# Mutating a minibinder against an FMN reductase-like protein

The target is an NADPH-dependent FMN reductase-like domain-containing protein from Chloroflexota.

Target sequence: MHDGYIFTLGICGSTMASGPAPASLDLMLAALAPVKRAAYFGEVLISTDLPSLDDPLTTPVLNDIADADVLLITTPLPGGKLPARMHALVRQIEQATPVDRRRFAVIVAFTDGTTEGLWPLRHALDAAAIEVLSELYAPAEADLDELTPELTSLAHMVYERAHALHPEALT

Starting binder: MLTEEEKEEAFKRFIIIAKKAYEEIKEIMEEGDDDGSLPQAAKILRRLKDYAEALISWLERNA

Folding the sequences together gives this model.
């Protein structure tokens, strides 16, 4: 039995219920289910192009991000850019006060082009004192069966890193 | 400022969140009581409460 509880939050930047970004998030969260310490908000977080200031769920999402020990972030990069909803969330994260504890993230991005569109997300996580441990890049129409070993390894790696440092895991 | 589509989408997102919370709590409870099961379920319920309160406040502001 694990000694503690690790809050793992899944964030998907896709507006569609299907596709590689939501499916890869589901795979990573399923890979953590045997450890009984995962909790997540694995959803399309901010719907179709709503401004982040007017989105009624932005505040609770930001509270979850502040409470999370691990962030599993999956997103398409259409045209090499973050989706508008992720861009809006990124601005809110960038301005948040950093939490005084070590926290970790992994990013899985789906693109046929450049990954430079991830820069605002990396910058915001860094400003929030969230350490990005790894990034995985895949084609926009990736075959998830081929990615499953890497996705599983990423989820386990970030969970184990957080578990080693989580206060409840030490007691 | 918010359209009817934006309002409907916010409710759909809350319903998706609630369904996932239910599934997670169900799995926790099916694995039986161990030292982490009930506190974990309570944390999930608290998050769902926070999301519901945000939506309620937003509806009241826009009524």
């Amino acid at each position: 039995m694990h000694d503690g509880y690790i809050f793992t939050l899944g964030i998907c930047g896709s507006t569609m219920a299907s596709g590689p970004a939501p499916a890869s998030l589901d795979l990573m969260l399923a890979a953590l289910a045997p450890v009984k310490r995962a909790a997540y908000f694995g959803e399309v977080l901010i719907s179709t192009d709503l401004p982040s200031l007017d989105d009624p769920l932005t505040t609770p999402v930001l509270n979850d991000i502040a409470d999370a020990d691990v962030l599993l972030i999956t997103t398409p990069l259409p045209g090499g850019k973050l989706p508008a909803r992720m861009h809006a969330l990124v601005r809110q994260i960038e301005q948040a006060t950093p939490v005084d504890r070590r926290r970790f993230a992994v990013i899985v991005a789906f693109t046929d082009g450049t990954t430079e569109g991830l820069w605002p997300l990396r910058h915001a996580l860094d400003a929030a004192a969230i350490e990005v441990l790894s990034e995985l890049y895949a084609p926009a129409e990736a075959d998830l069966d081929e990615l499953t070993p890497e996705l599983t390894s990423l989820a386990h790696m970030v969970y184990e890193r957080a578990h080693a440092l989580h206060p409840e895991a030490l007691t | 400022m918010l359209t009817e589509e934006e309002k409907e989408e916010a409710f759909k997102r809350f319903i998706i969140i609630a369904k996932k919370a239910y599934e997670e709590i169900k799995e926790i409870m099916e694995e039986g009581d161990d030292d982490g099961s009930l506190p974990q379920a309570a944390k999930i319920l608290r998050r769902l409460k926070d999301y519901a309160e945000a939506l309620i406040s937003w509806l009241e502001r826009n009524a």

All structures and mutation effects described here come from computation, and none has been measured in an experiment.

## Step 1: L2→N + D35→F

Problem: What happens with a polar residue in the binder's N-terminal loop and an aromatic one opening helix 2?

Solution: The modelled interaction gets weaker, so the starting design remains the running best. Beforehand, binder L2 only grazes target D54, and binder D35 has no stable partner. The variant cannot be placed reliably, and those sparse contacts do not explain why.

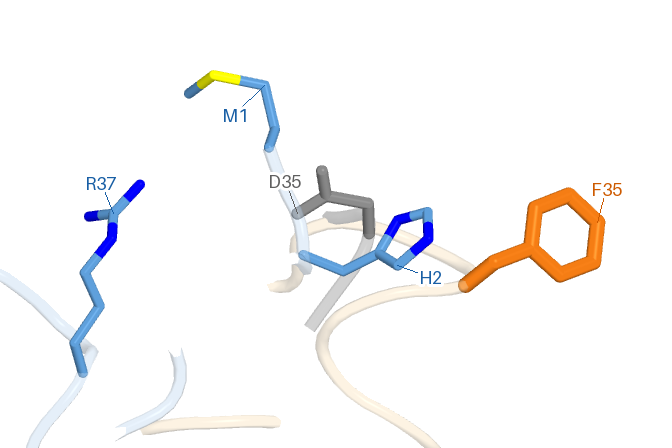
D35→F near target M1, H2 and R37, with the old side chain gray, the new one orange and target residues blue. Dashes in these pictures mark polar contacts in a single prediction; the text goes by what most predictions agree on, which may be fewer bonds.

## Step 2: E9→P + L55→I

Problem: How does the binder fare with proline in helix 1 and isoleucine in helix 2?

Solution: The pair is predicted to diminish binding and is dropped. Binder E9 just brushes target S47, while binder L55 makes no lasting contact. No dependable complex emerges after the change. Proline may disrupt the helix, though its effect is not isolated.

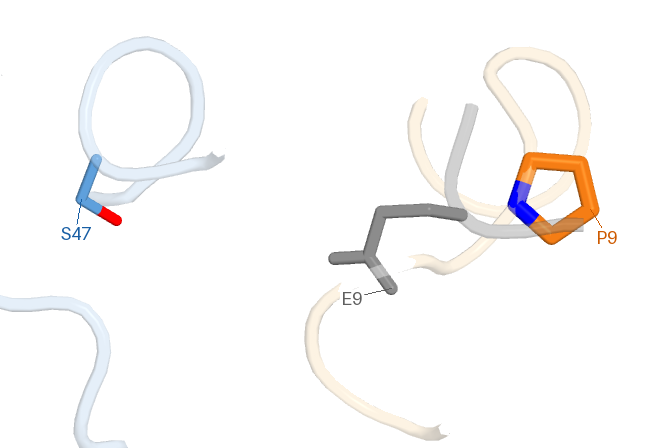
E9→P beside target S47.

## Step 3: L2→Y + E31→Y

Problem: What do tyrosines do in the binder's opening loop and late in helix 1?

Solution: Predicted binding diminishes, and neither is kept. The original residues offer little beyond binder L2's faint touch on target D54. The variant's position is uncertain, leaving the loss unexplained.

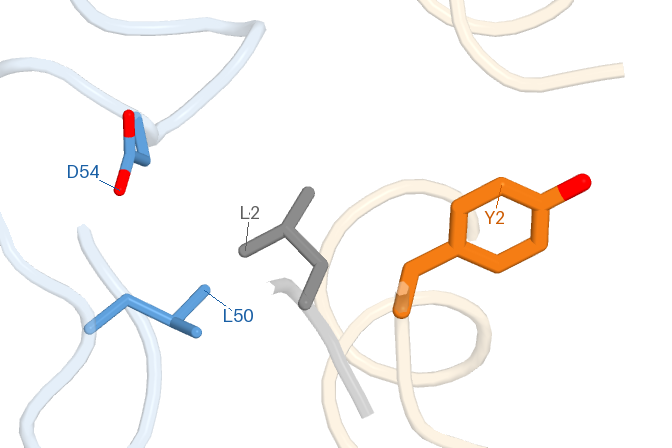
L2→Y laid onto the earlier design's pose, with target L50 and D54.

## Step 4: A54→F + W58→V

Problem: What if aromatic bulk moves one turn back along the binder's helix 2?

Solution: This weakens the modelled interaction, and the running best stands. Binder A54 rests against target P60, and binder W58 against target P56. The variant has no trustworthy placement. Phenylalanine may crowd a space suited to alanine, or valine may lose the broad ring face that packs well on proline.

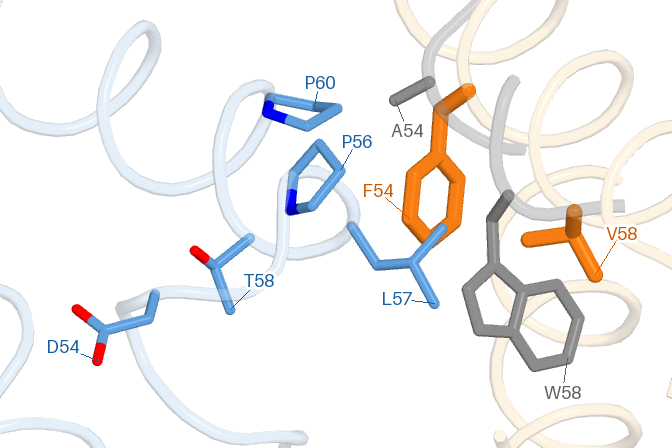
A54→F + W58→V with target D54, P56, L57, T58 and P60.

## Step 5: E6→D + E24→K + Q40→K

Problem: What follows from shortening an acid in helix 1 and adding a lysine to each binder helix?

Solution: The modelled interaction gets much stronger, making this the running best.

Binder E24 hardly reaches target Y40, whereas K24 lies against target L29 and Y40 and forms a salt bridge with D26. Binder K40 retains glutamine's packing on target Y5 and adds hydrogen bonds to the target backbone at L32, A33, V35 and A38. Lysine plausibly suits this spot because carbonyl oxygens exposed at the end of a helix welcome a positive donor.

The binder also shifts, bringing its I28 onto target A33 and Y40 and its E31 onto A33. Binder D6 loses E6's contact with target L50, and binder R47 stops packing against target D64. The lysines look helpful, but no single mutation can take the credit.

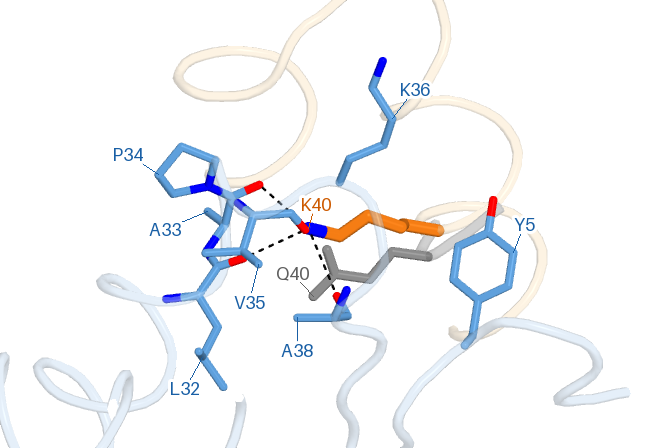
Q40→K, with the old binder laid onto the new pose, among target Y5, L32, A33, V35 and A38.

## Step 6: R13→H + Y51→I

Problem: How do smaller side chains in both binder helices affect the design?

Solution: They are predicted to diminish binding sharply and are discarded. Binder R13 pairs with target D55 and leans on L57. Binder Y51 nestles among target F41, L57, P60, V61 and D64, hydrogen bonding to D64. The mutant complex is unresolved, but histidine is shorter than arginine and usually neutral, and isoleucine lacks tyrosine's ring and hydroxyl, so either site could suffer.

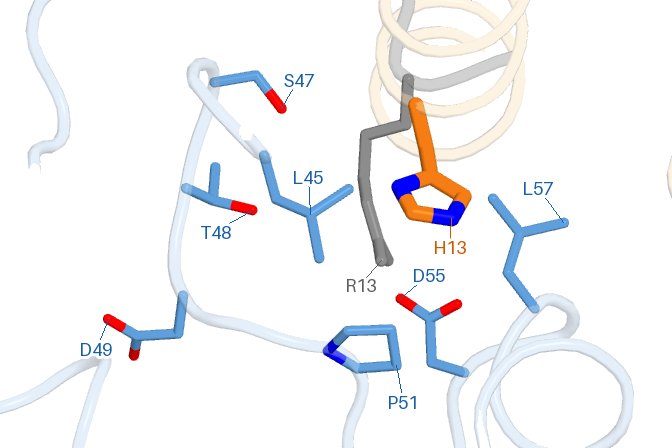
R13→H laid onto the earlier design's pose, with target residues including L45, S47, D55 and L57.

## Step 7: E31→W + Y51→M + W58→V

Problem: What if the binder's helix 1 gains an aromatic residue while helix 2 gives up two?

Solution: The modelled interaction gets far weaker, leaving the running best unchanged. The mutations replace binder E31 on target A33, binder W58 on target P56, and binder Y51 in its largely hydrophobic site. No reliable arrangement is found. Methionine cannot reproduce tyrosine's hydrogen bond to target D64, and W58→V again accompanies a loss, but their shares cannot be separated.

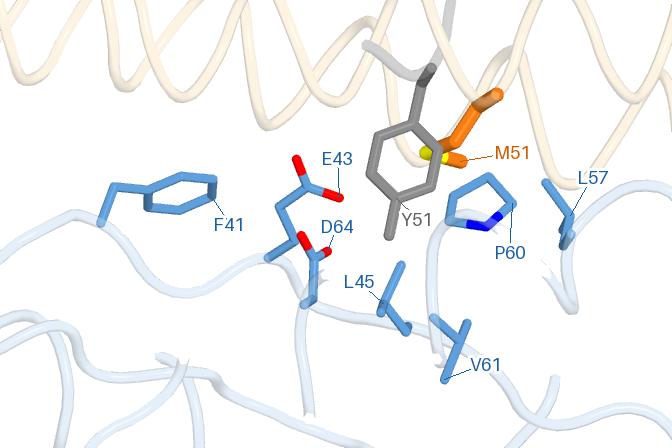
Y51→M with target residues including F41, L57, P60, V61 and D64.

## Step 8: I28→W + E31→W + R46→Y

Problem: What comes of two tryptophans in the binder's helix 1 and a tyrosine in helix 2?

Solution: Predicted binding falls steeply, so all three are set aside. Binder W28 keeps I28's packing on target Y40 but trades packing on A33 for a backbone hydrogen bond. Binder W31 covers target P34 as well as A33, and binder position 46 stays unengaged.

Elsewhere, binder P39 gains target Y5 and binder K40 gains target A39. However, K40 loses its bond to the target's L32 backbone, and binder K24 loses its salt bridge to target D26. The large rings may nudge the binder out of its better fit.

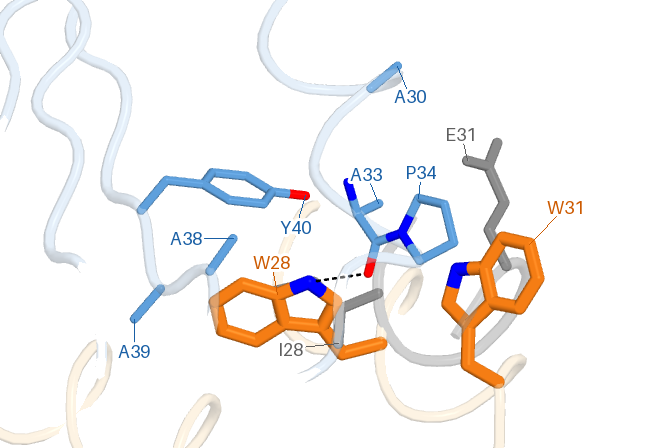
I28→W + E31→W with target residues including A33, P34 and Y40.

## Step 9: E27→R + P39→I

Problem: What is the effect of reversing a charge in the binder's helix 1 and replacing a proline in helix 2?

Solution: The pair is predicted to boost binding and joins the running best. Binder R27 spans target A30 and A33, where E27 reaches only A30. Binder I39 settles against target Y5, which proline merely skims, although binder E31 slips off target A33. Better nonpolar coverage or a more regular helix could explain the gain.

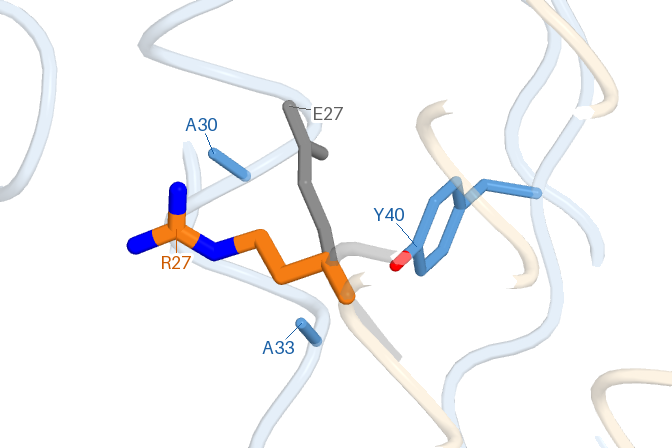
E27→R with target A30, A33 and Y40.

## Step 10: I17→L + E31→I

Problem: How does the binder respond to leucine and isoleucine at these helix 1 positions?

Solution: Predicted binding is about the same, and neither mutation is carried forward. Binder L17 meets target F41 just as I17 does. Binder I31 turns a glancing approach to target A33 and P34 into packing, with no evident net benefit.

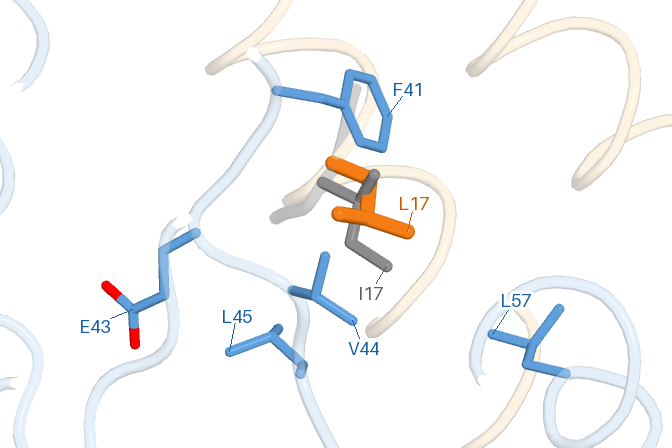
I17→L with target F41, E43, V44, L45 and L57.

## Step 11: R27→M + R47→L

Problem: What if an arginine in each binder helix becomes hydrophobic?

Solution: The modelled interaction becomes much weaker, so both arginines stay. Binder R27 lies across target A30 and A33. Binder R47 contacts target F7 and F41 while forming salt bridges with D64 and D67. The variant cannot be positioned with confidence, but leucine's inability to pair with those acids is a likely contributor.

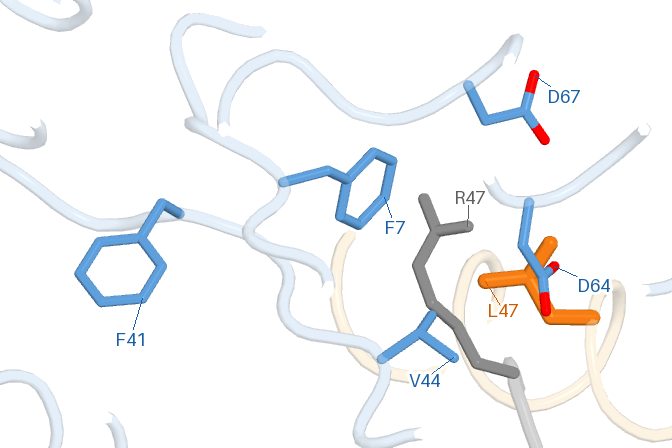
R47→L with target F7, F41, V44, D64 and D67.

## Step 12: L2→V + G36→D

Problem: What do valine in the binder's opening loop and aspartate early in helix 2 bring?

Solution: They boost predicted binding, and the variant becomes the running best. Binder position 2 has no steady partner before or after. Binder G36 scarcely meets target Y5, but D36 hydrogen bonds to it, packs against target Y5 and K36, and bonds to the target's R37 backbone.

Meanwhile, binder E31 regains target A33, binder R27 leaves target A30, and binder R13 loses a bond to the target's L45 backbone. The contacts suggest that the aspartate, a short hydrogen bond acceptor, drives the gain, though it is not tested alone.

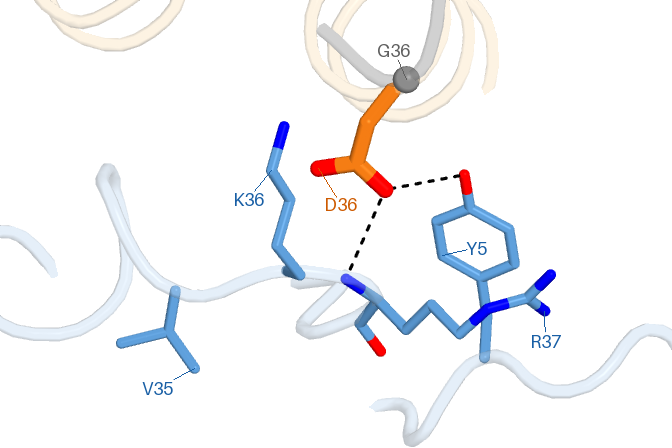
G36→D with target Y5, V35, K36 and R37.

## Step 13: K12→E + K24→N

Problem: What happens when the binder's helix 1 exchanges two lysines for an acid and an amide?

Solution: The modelled interaction holds roughly steady, and the running best is retained. Binder position 12 stays out of contact. Binder N24 preserves K24's packing on target Y40 and its bond to the G42 backbone, while giving up packing on L29 and G42. Binder R27 returns to target A30. A positive charge at binder position 24 therefore appears dispensable here.

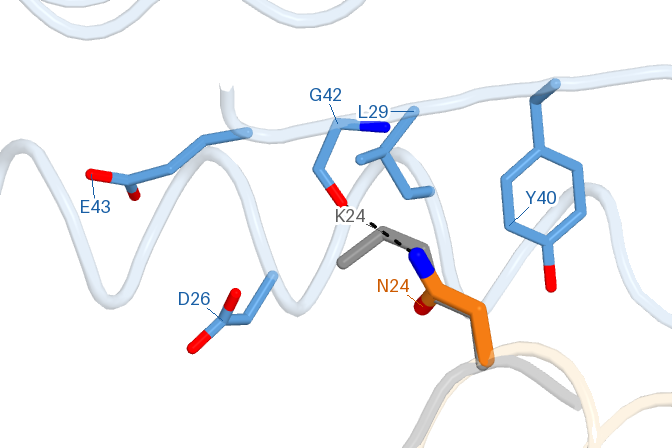
K24→N with target D26, L29, Y40, G42 and E43.

## Step 14: K40→L + L55→V

Problem: How do leucine and valine fare at these positions in the binder's helix 2?

Solution: Binding is predicted to diminish greatly, and the pair is rejected. Binder L40 touches target Y5 and A39 but cannot make lysine's hydrogen bonds to the backbone of target L32, A33 and V35. Binder V55 reaches target L57, where L55 only grazes target P56. Packing is also lost between binder R13 and target L45, and between binder K24 and target L29 and G42. The missing hydrogen bonds are a plausible cause.

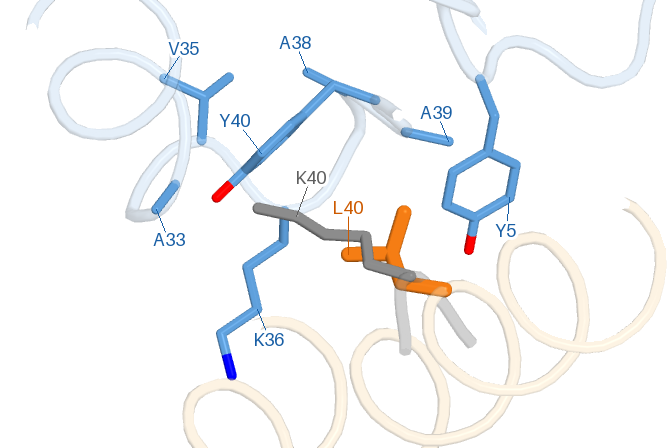
K40→L with target residues including Y5, A33, V35 and A39.

## Step 15: K40→V + L55→M

Problem: What about valine and methionine at the same binder positions?

Solution: The modelled interaction is again far weaker, and the running best stands. Binder V40 contacts target Y5 and A39 without lysine's backbone bonds. Binder K24 lets go of target G42, and binder E31 of target A33. Binder M55 gains packing on target P56 and L57, and binder D36 a salt bridge with target R37, yet these do not compensate. Both steps that remove binder K40 point to its amino group as important, though neither isolates it.

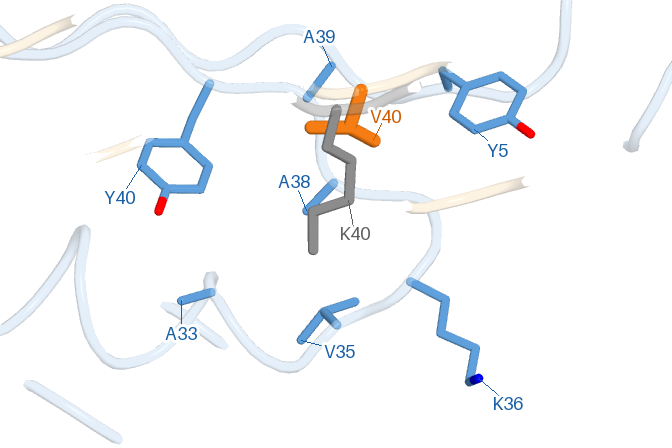
K40→V with target residues including Y5, A33, V35 and A39.

## Step 16: I16→D + Y51→V

Problem: What results from an acid in the binder's helix 1 and a small branched residue in helix 2?

Solution: Predicted binding diminishes, and neither mutation is adopted. Binder D16 loses I16's packing on target L45. Binder V51 keeps only target F41 among tyrosine's partners. Binder R13 trades packing on target L45 for a backbone bond, binder I17 leaves target F41, and the salt bridge from binder K20 to target D26 breaks. Both mutations probably leave the target's hydrophobic surface less well covered.

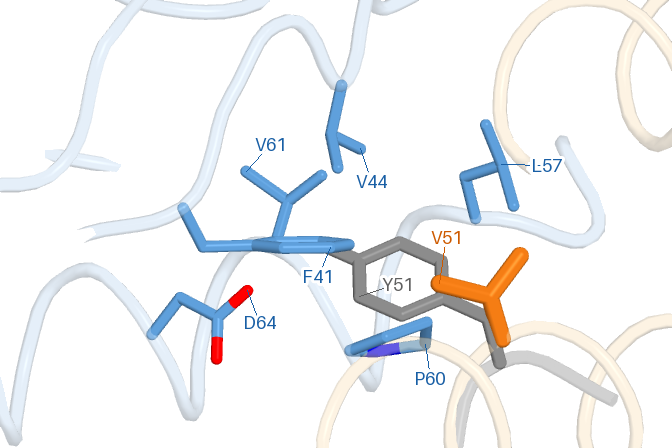
Y51→V with target F41, V44, L57, P60, V61 and D64.

## The resulting design

The overall best is the design from step 12, carrying L2→V + E6→D + E24→K + E27→R + G36→D + P39→I + Q40→K. Its interface is confidently predicted, and its modelled interaction is much stronger than the starting binder's.

Final sequence: MVTEEDKEEAFKRFIIIAKKAYEKIKRIMEEGDDDDSLIKAAKILRRLKDYAEALISWLERNA

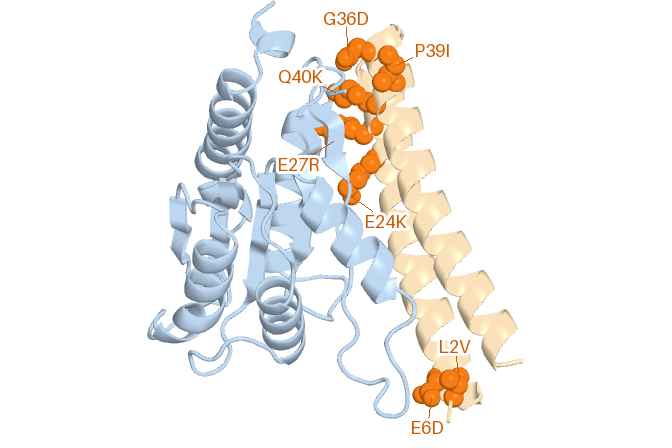
The whole final complex, with the target pale blue, the binder pale orange and side chains that differ from the start as orange spheres.

## What this target wants from a binder

Early in the binder's helix 2, the predictions favor lysine at position 40 to bond with the backbone of target L32, A33 and V35. Beside it, they favor a short acceptor at 36 and a hydrophobic residue at 39, both against target Y5.

Further along, they favor side chains that combine packing with polar bonding. Binder R47 links target F7 and F41 with the acids D64 and D67, and binder Y51 covers the patch around target L57, P60 and V61 while bonding to D64. A small residue at binder position 54 and a broad ring at 58 appear to suit target P60 and P56.

On the binder's helix 1, the preferred pattern is arginine at 13 for target D55, lysine at 20 for target D26, and aliphatic residues at 16, 17 and 28 for target L45, F41 and Y40. Position 24 appears to accept either lysine or asparagine to reach the target's G42 backbone.

Because the mutations come in groups, the cautions are inferences. The predictions disfavor hydrophobic replacements for binder K40 or R47, removal of the rings at 51 or 58, proline within helix 1, and bulky aromatics at 28, 31 or 54.